Side-chain swaps in a nanobody against a STAS domain-containing protein

The target was a STAS domain-containing protein from Actinomycetes.

Target sequence: MTIAITTFDCGGARIRAHCRHLATVVSIWGEIDSDNVERVGEYLRRFILGNSPVVLDMSGVTEFTLAGVPLLSMFDDGCNAAGVEWTLVPSEAVSAMVGDVFPANHSVHEALRDLADAIDNRRQLVLPLIKKSA

Starting nanobody, numbered sequentially along the chain: QVQLVESGGGLVQAGGSLRLSCAASGFTGRVWRMEWYRQAPGKEREGVARINIRGHGTRYADSVKGRFTISRDNAKNTVYLQMNSLKPEDTAVYYCNVLAIISEYSAAGYWGQGTQVTVSA

Here is the predicted structure of the unmutated complex.
Amino acid sequence: MTIAITTFDCGGARIRAHCRHLATVVSIWGEIDSDNVERVGEYLRRFILGNSPVVLDMSGVTEFTLAGVPLLSMFDDGCNAAGVEWTLVPSEAVSAMVGDVFPANHSVHEALRDLADAIDNRRQLVLPLIKKSA
Amino acid sequence: QVQLVESGGGLVQAGGSLRLSCAASGFTGRVWRMEWYRQAPGKEREGVARINIRGHGTRYADSVKGRFTISRDNAKNTVYLQMNSLKPEDTAVYYCNVLAIISEYSAAGYWGQGTQVTVSA
């Protein structure tokens, strides 16, 4: 069975979401600036619904202006309010602008590994408690 | 009207200490990041220290690590730079830079007028 993958065009940027076992990987390529930031932001809100952790893969973003800061702030605020875990995979352009403000990984592979480890750790904490109460 | 007021500069002997302050007022948005930059005569402006409003993220230029400490008082919208073990090479005009989120999809950067720090041998 082939999963259909839809690419969303936001002017200077393209966005693709891929649902994985542990997380939704949202990949963005191109430019984020004042011309397209609202379209990008409105699309990203879809992933703040509280169903799965999000890996926001911005490794393909070649230009990221000051306008992108409120975008990431909005996404972080929304995820925190909804209890959705997320992590950033930044490009050099994104890192230069936001630095170390958000939890970040060097790659999507690292991000997924860290999520898997976090899930296993929570299971170890919960499983012993469940067994004792039984 | 947004205003950034630096203070605390002056003349100090090598090995001494100074504490710079940058007070921000007139903001209607959220301060995202506050930074200290410096510019020595004939040189390009360089970043010295950065603090992000969300938590404890600080970053320092290699040349000042272990000697300078940036901190913030969010209630007063003020950032501080504690400068210890000062060297003549630290002589520069020190500028405060604030990045603020103005609206859902808009941000702006603001600069102070600068404060002179002079370190004598």

All structures and binding changes described here were predicted by computation, not observed in experiments.

Round 1 made two swaps in the binder's CDR3 loop, I101R+E104R, and the binder was expected to bind less tightly. Its I101 had rested on target V69 and P70, while E104 had formed a salt bridge with target R45. The variant could not be placed reliably, but arginines could have spoiled both the hydrophobic contact and the charge pairing. The starting sequence remained the working design.

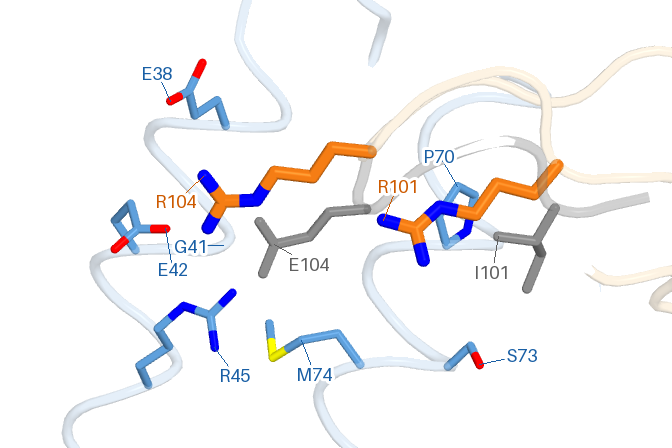
I101R+E104R laid onto the earlier design's pose near target E42, R45 and P70, with old side chains gray, new ones orange and target residues blue. Throughout, dashed lines are the polar contacts of just the one model drawn; the description keeps to bonds found in a majority of the models.

In round 2, E104D in the binder was expected to leave affinity about intact. The shorter aspartate kept the salt bridge with target R45, no longer sat close to the like-charged E42, touched M74 and made a backbone hydrogen bond with L71. Binder Y105 gained contacts too, while A107 lost its hold on target L66. These shifts brought no clear advantage, and the swap was not kept.

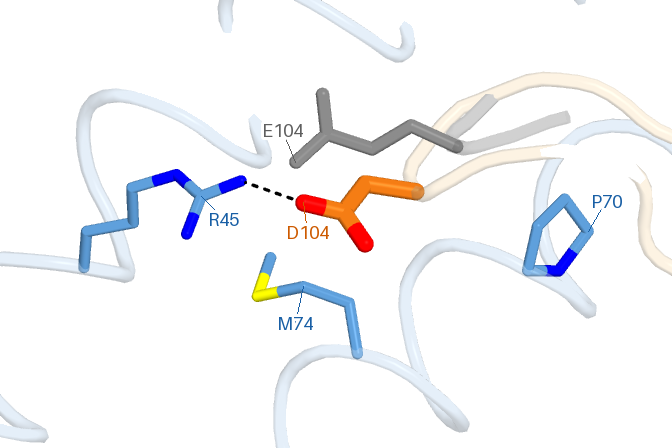
E104D beside target R45, P70 and M74.

In round 3, the E104D+Y105S variant's predicted engagement with the target faded. Binder Y105, in CDR3, had lain against target V37, E38 and G41 and hydrogen-bonded to E42 and R45. No dependable structure emerged, but since E104D alone had been tolerated, losing the aromatic ring was the likelier cause. Both swaps were dropped.

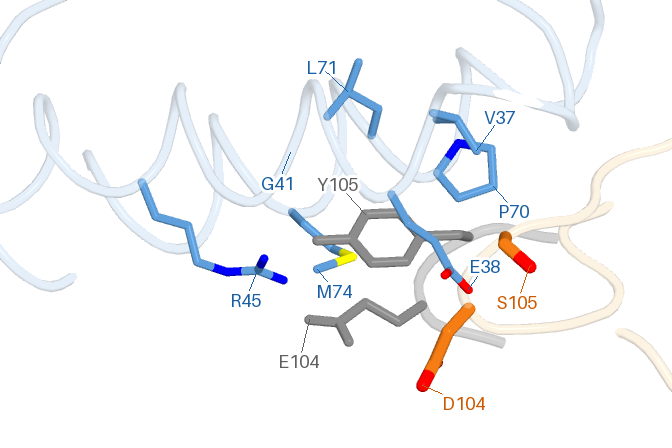
E104D+Y105S near target V37, E38, G41 and R45.

With E104S in round 4, the binder was expected to bind less tightly. Its new contacts were uncertain, but a neutral serine cannot form a salt bridge with target R45. Glutamate and aspartate had performed alike, which suggested that negative charge mattered more here than length. E104 stayed.

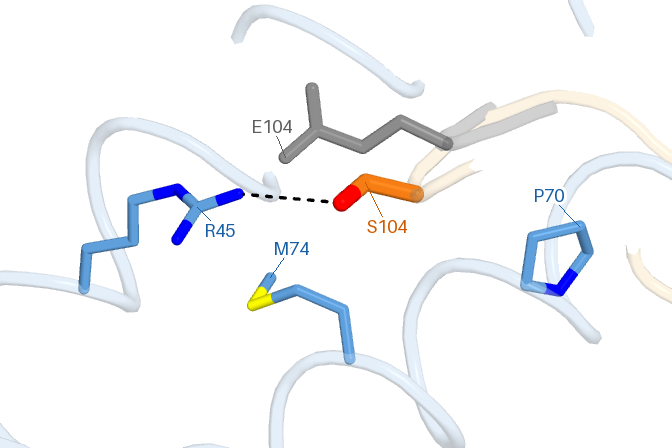
E104S beside target R45, P70 and M74.

In round 5, Y105W in the binder was expected to raise affinity for the target. Tryptophan gave up the tyrosine's hydrogen bonds to target E42 and R45, but it still covered V37, E38 and G41 and also pressed against E42, P70, L71 and M74. The larger ring thus spanned two helical stretches, and the extra buried surface plausibly outweighed the lost polar bonds. This variant became the working design.

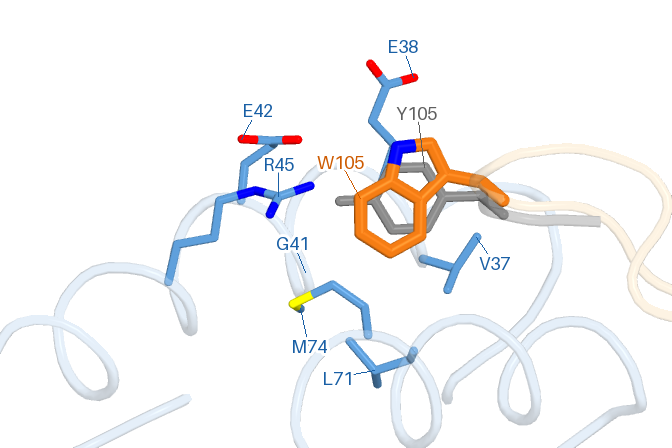
Y105W among target V37, E38, G41, E42, L71 and M74.

In round 6, the N52F+A108G variant's modelled engagement remained steady. In CDR2, binder N52 had hydrogen-bonded to target D100 and touched V101, whereas phenylalanine lay against target V98, G99 and V101. Binder R50 also lost its salt bridge with target D100, so new packing may have merely offset lost polar contacts. CDR3 position 108 only grazed target L66 as either residue. Neither swap was kept.

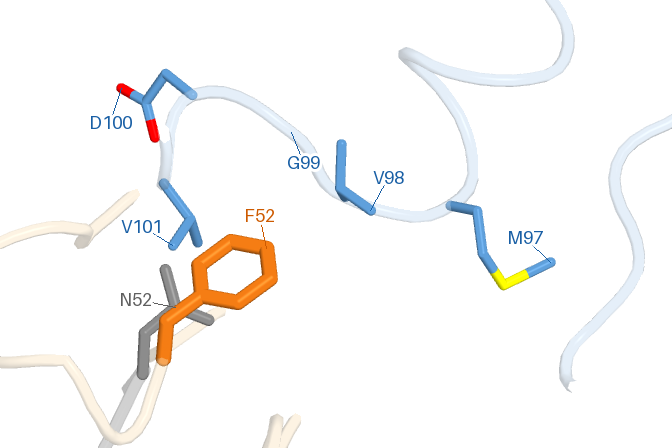
N52F beside the target stretch from M97 to V101.

With R30N+W105R in round 7, the binder was expected to bind far less tightly. In CDR1, R30 had made a hydrogen bond to target S73 and a salt bridge with D77, while binder W105 had covered a largely nonpolar patch. The variant had no trustworthy placement. Putting a flexible, charged side chain on that patch was a plausible cause, although the pair did not separate the two effects. The working design was unchanged.

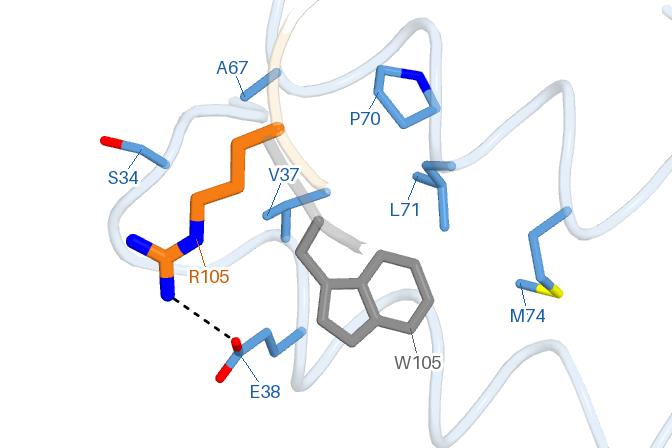
W105R near target V37, E38, P70, L71 and M74.

In round 8, N52F alone was expected to leave affinity essentially intact. The ring again traded the hydrogen bond with target D100 for contact with V98 and G99, while still touching target V101. This edge of the site appeared to accept a small polar group or an aromatic ring about equally, and the binder kept N52.

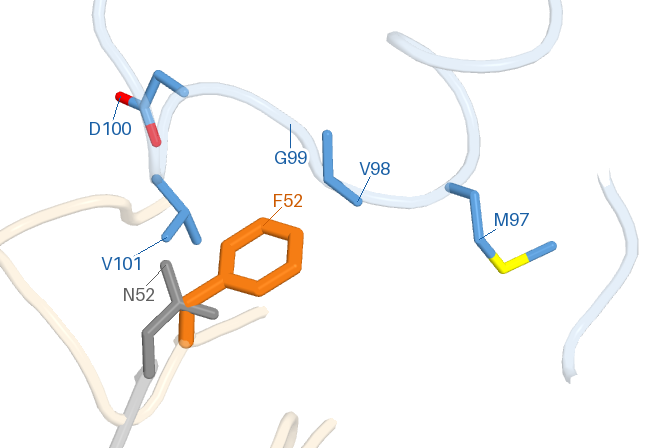
N52F with target V98, G99, D100 and V101.

In round 9, the I101V variant's predicted engagement weakened. The binder's new valine still met target V69 and P70, as isoleucine had, though binder R30 lost its hydrogen bond to target S73. Valine is one carbon smaller and may have filled the space less snugly, since touching the same residues does not guarantee the same fit. Isoleucine was retained.

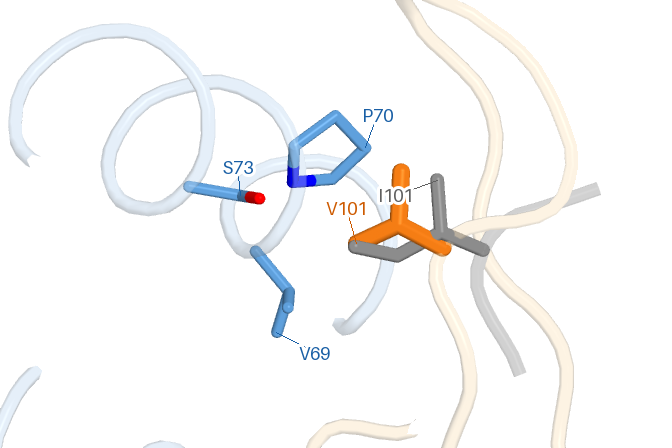
Binder I101V against target V69, P70 and S73.

With L99D+W105Y in round 10, the binder was expected to bind much less tightly. In CDR3, L99 had sat against target L66 and V69, and no reliable arrangement was found for the variant. Restoring tyrosine undid the gain of round 5, but this loss was larger. That pointed to an added cost from placing a charged aspartate against hydrophobic side chains. The pair was discarded.

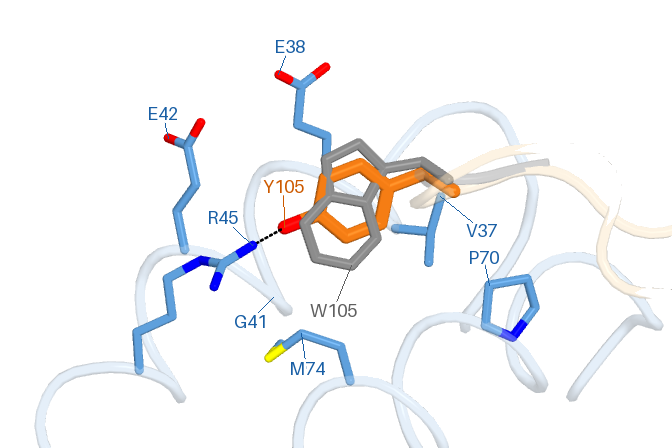
W105Y near target V37, E38, G41, E42 and R45.

In round 11, R50Y in the binder's CDR2 was expected to leave affinity much as it was. Arginine had formed a salt bridge with target D100, whereas tyrosine only brushed target G99 and D100. The bridge apparently contributed little, as often happens when water competes for both charges. The working design kept R50.

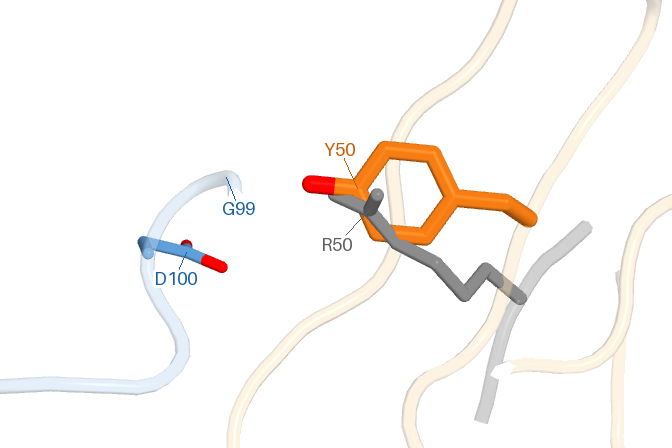
R50Y beside target G99 and D100.

In round 12, the W105H variant's computed engagement faded sharply. Its position on the target was unresolved, but histidine's smaller, more polar ring probably could not reproduce the tryptophan's reach from target V37 to L71 and M74. Together with the earlier swaps here, this suggested a need for a broad hydrophobic face. W105 stayed.

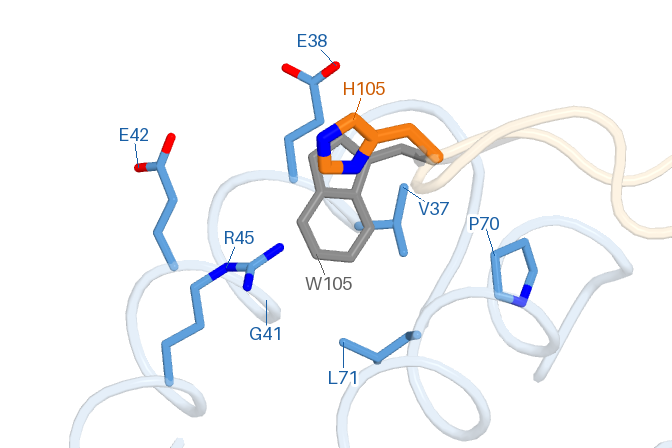
W105H among target V37, E38, G41, P70 and L71.

With I101T in round 13, the binder was expected to bind less tightly. Threonine is branched like isoleucine, but it is smaller and would bring a hydroxyl toward target V69 and P70. Its contacts could not be established, yet the result agreed with the valine swap in suggesting that this spot needed enough nonpolar bulk. The swap was set aside.

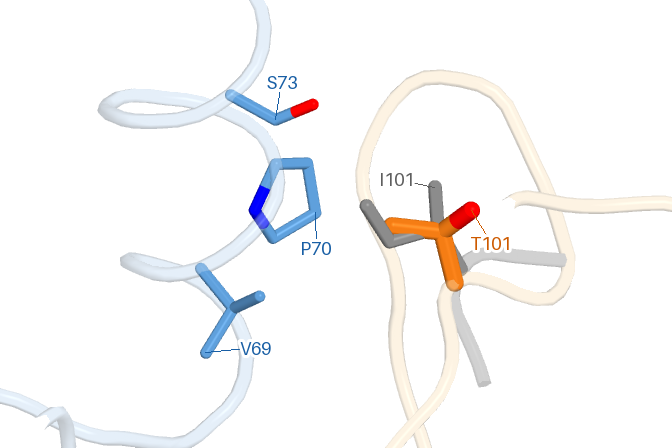
Binder I101T near target V69, P70 and S73.

In round 14, R30H in the binder was expected to leave affinity roughly intact. Histidine made no lasting contact with the target, giving up both the hydrogen bond to S73 and the salt bridge with D77. Those bonds therefore seemed dispensable, which also made W105R the stronger suspect in round 7. Histidine was not adopted.

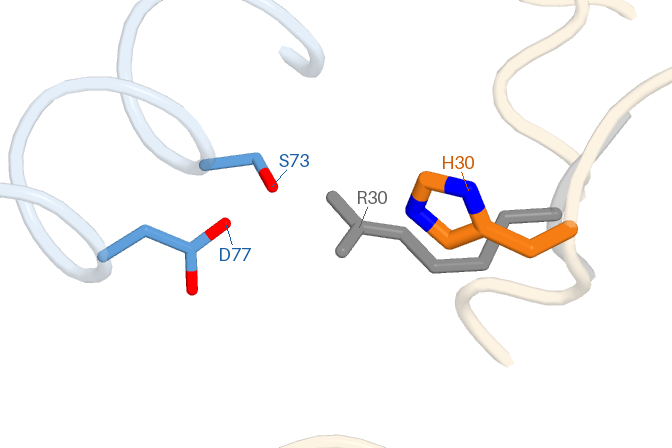
R30H beside target S73 and D77.

In round 15, the S106T+G109I variant's predicted engagement intensified. Both swaps lay in CDR3. Position 106 only skimmed target P70 before and after, while isoleucine at 109 settled against target L66, which glycine had hardly reached. That hydrophobic contact offered a reasonable explanation, but neither swap was tried alone, so the credit belonged to the pair. Both entered the working design.

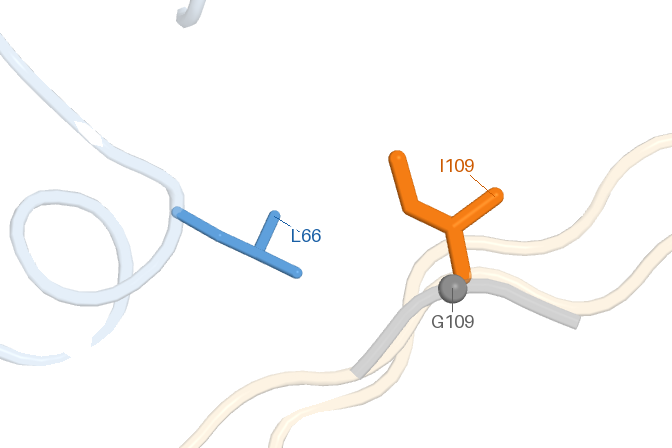
G109I beside target L66.

With A107F in round 16, the binder was expected to bind less tightly. This CDR3 alanine had fitted against target L66 and P70, whereas phenylalanine met L66 and A67. Binder W105 gained contact with target E42, but binder L99 lost contact with target V69. The bulky ring may have nudged the loop away from a closer fit, and alanine was retained.

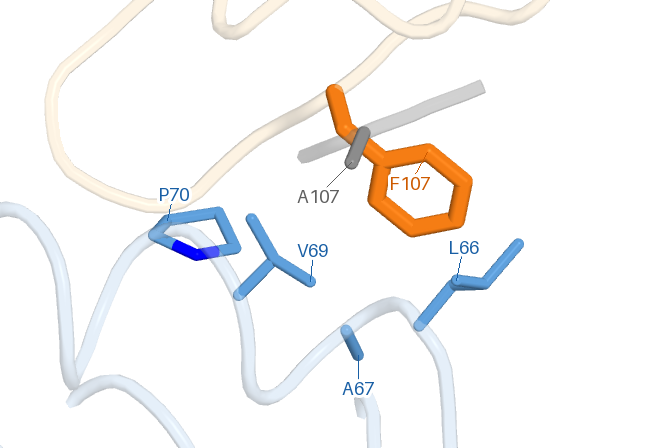
A107F among target L66, A67, V69 and P70.

In round 17, R30E in the binder was expected to raise affinity for the target. Glutamate kept a hydrogen bond to target S73 but replaced the salt bridge to D77 with a close approach of like charges, so its own contacts did not explain the gain. Elsewhere, binder W32 gained a hydrogen bond to target S73, binder R54 settled against target S73 and V101, and binder L99 lost contact with target L66. Removing one arginine may have let these neighbours of S73 sit better. The swap was kept.

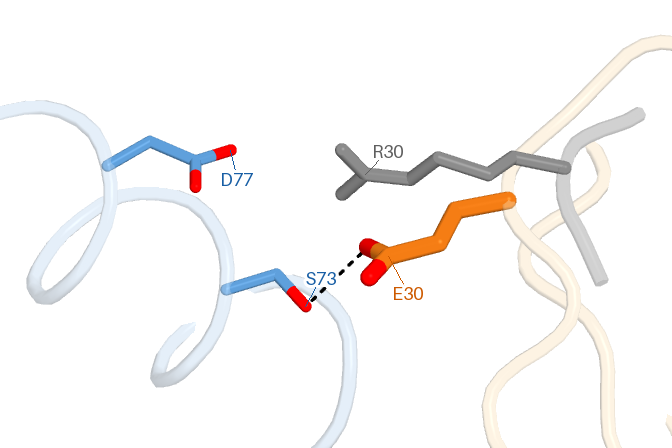
R30E beside target S73 and D77.

The best design overall carried R30E+Y105W+S106T+G109I. It was predicted to bind far better than the starting nanobody, and its interface was modelled with confidence.

Final sequence: QVQLVESGGGLVQAGGSLRLSCAASGFTGEVWRMEWYRQAPGKEREGVARINIRGHGTRYADSVKGRFTISRDNAKNTVYLQMNSLKPEDTAVYYCNVLAIISEWTAAIYWGQGTQVTVSA

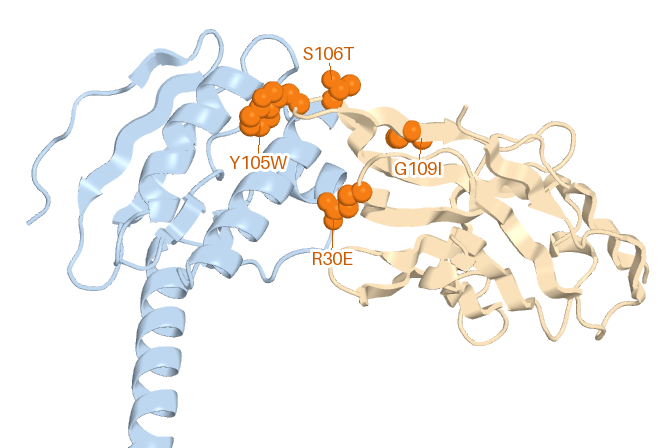
The whole final complex, with the target pale blue, the binder pale orange and side chains that differ from the start as orange spheres.

Taken together, the predictions favored a hydrophobic CDR3 surface fitted to the target's helices. Binder position 105 did best with tryptophan, spanning target V37, E38, G41, L71 and M74. Around target L66, V69 and P70, they favored isoleucine at binder 101, leucine at 99, a small alanine at 107, and isoleucine at 109 introduced together with T106. Binder 104 suited an acidic side chain of either length opposite target R45.

Outside CDR3, the predictions favored glutamate at binder 30, near target S73, and were indifferent to the swaps tried at 50 and 52. Binder W32 lay against target V69, V98, V101 and F102, binder R33 bonded to the backbone of target M97, and binder R54 paired with target D76 and D77, although these three were never varied. The changes to avoid were smaller or more polar residues at binder 101 and 105, loss of the acid at 104, a bulky ring at 107 and, probably, a negative charge at 99.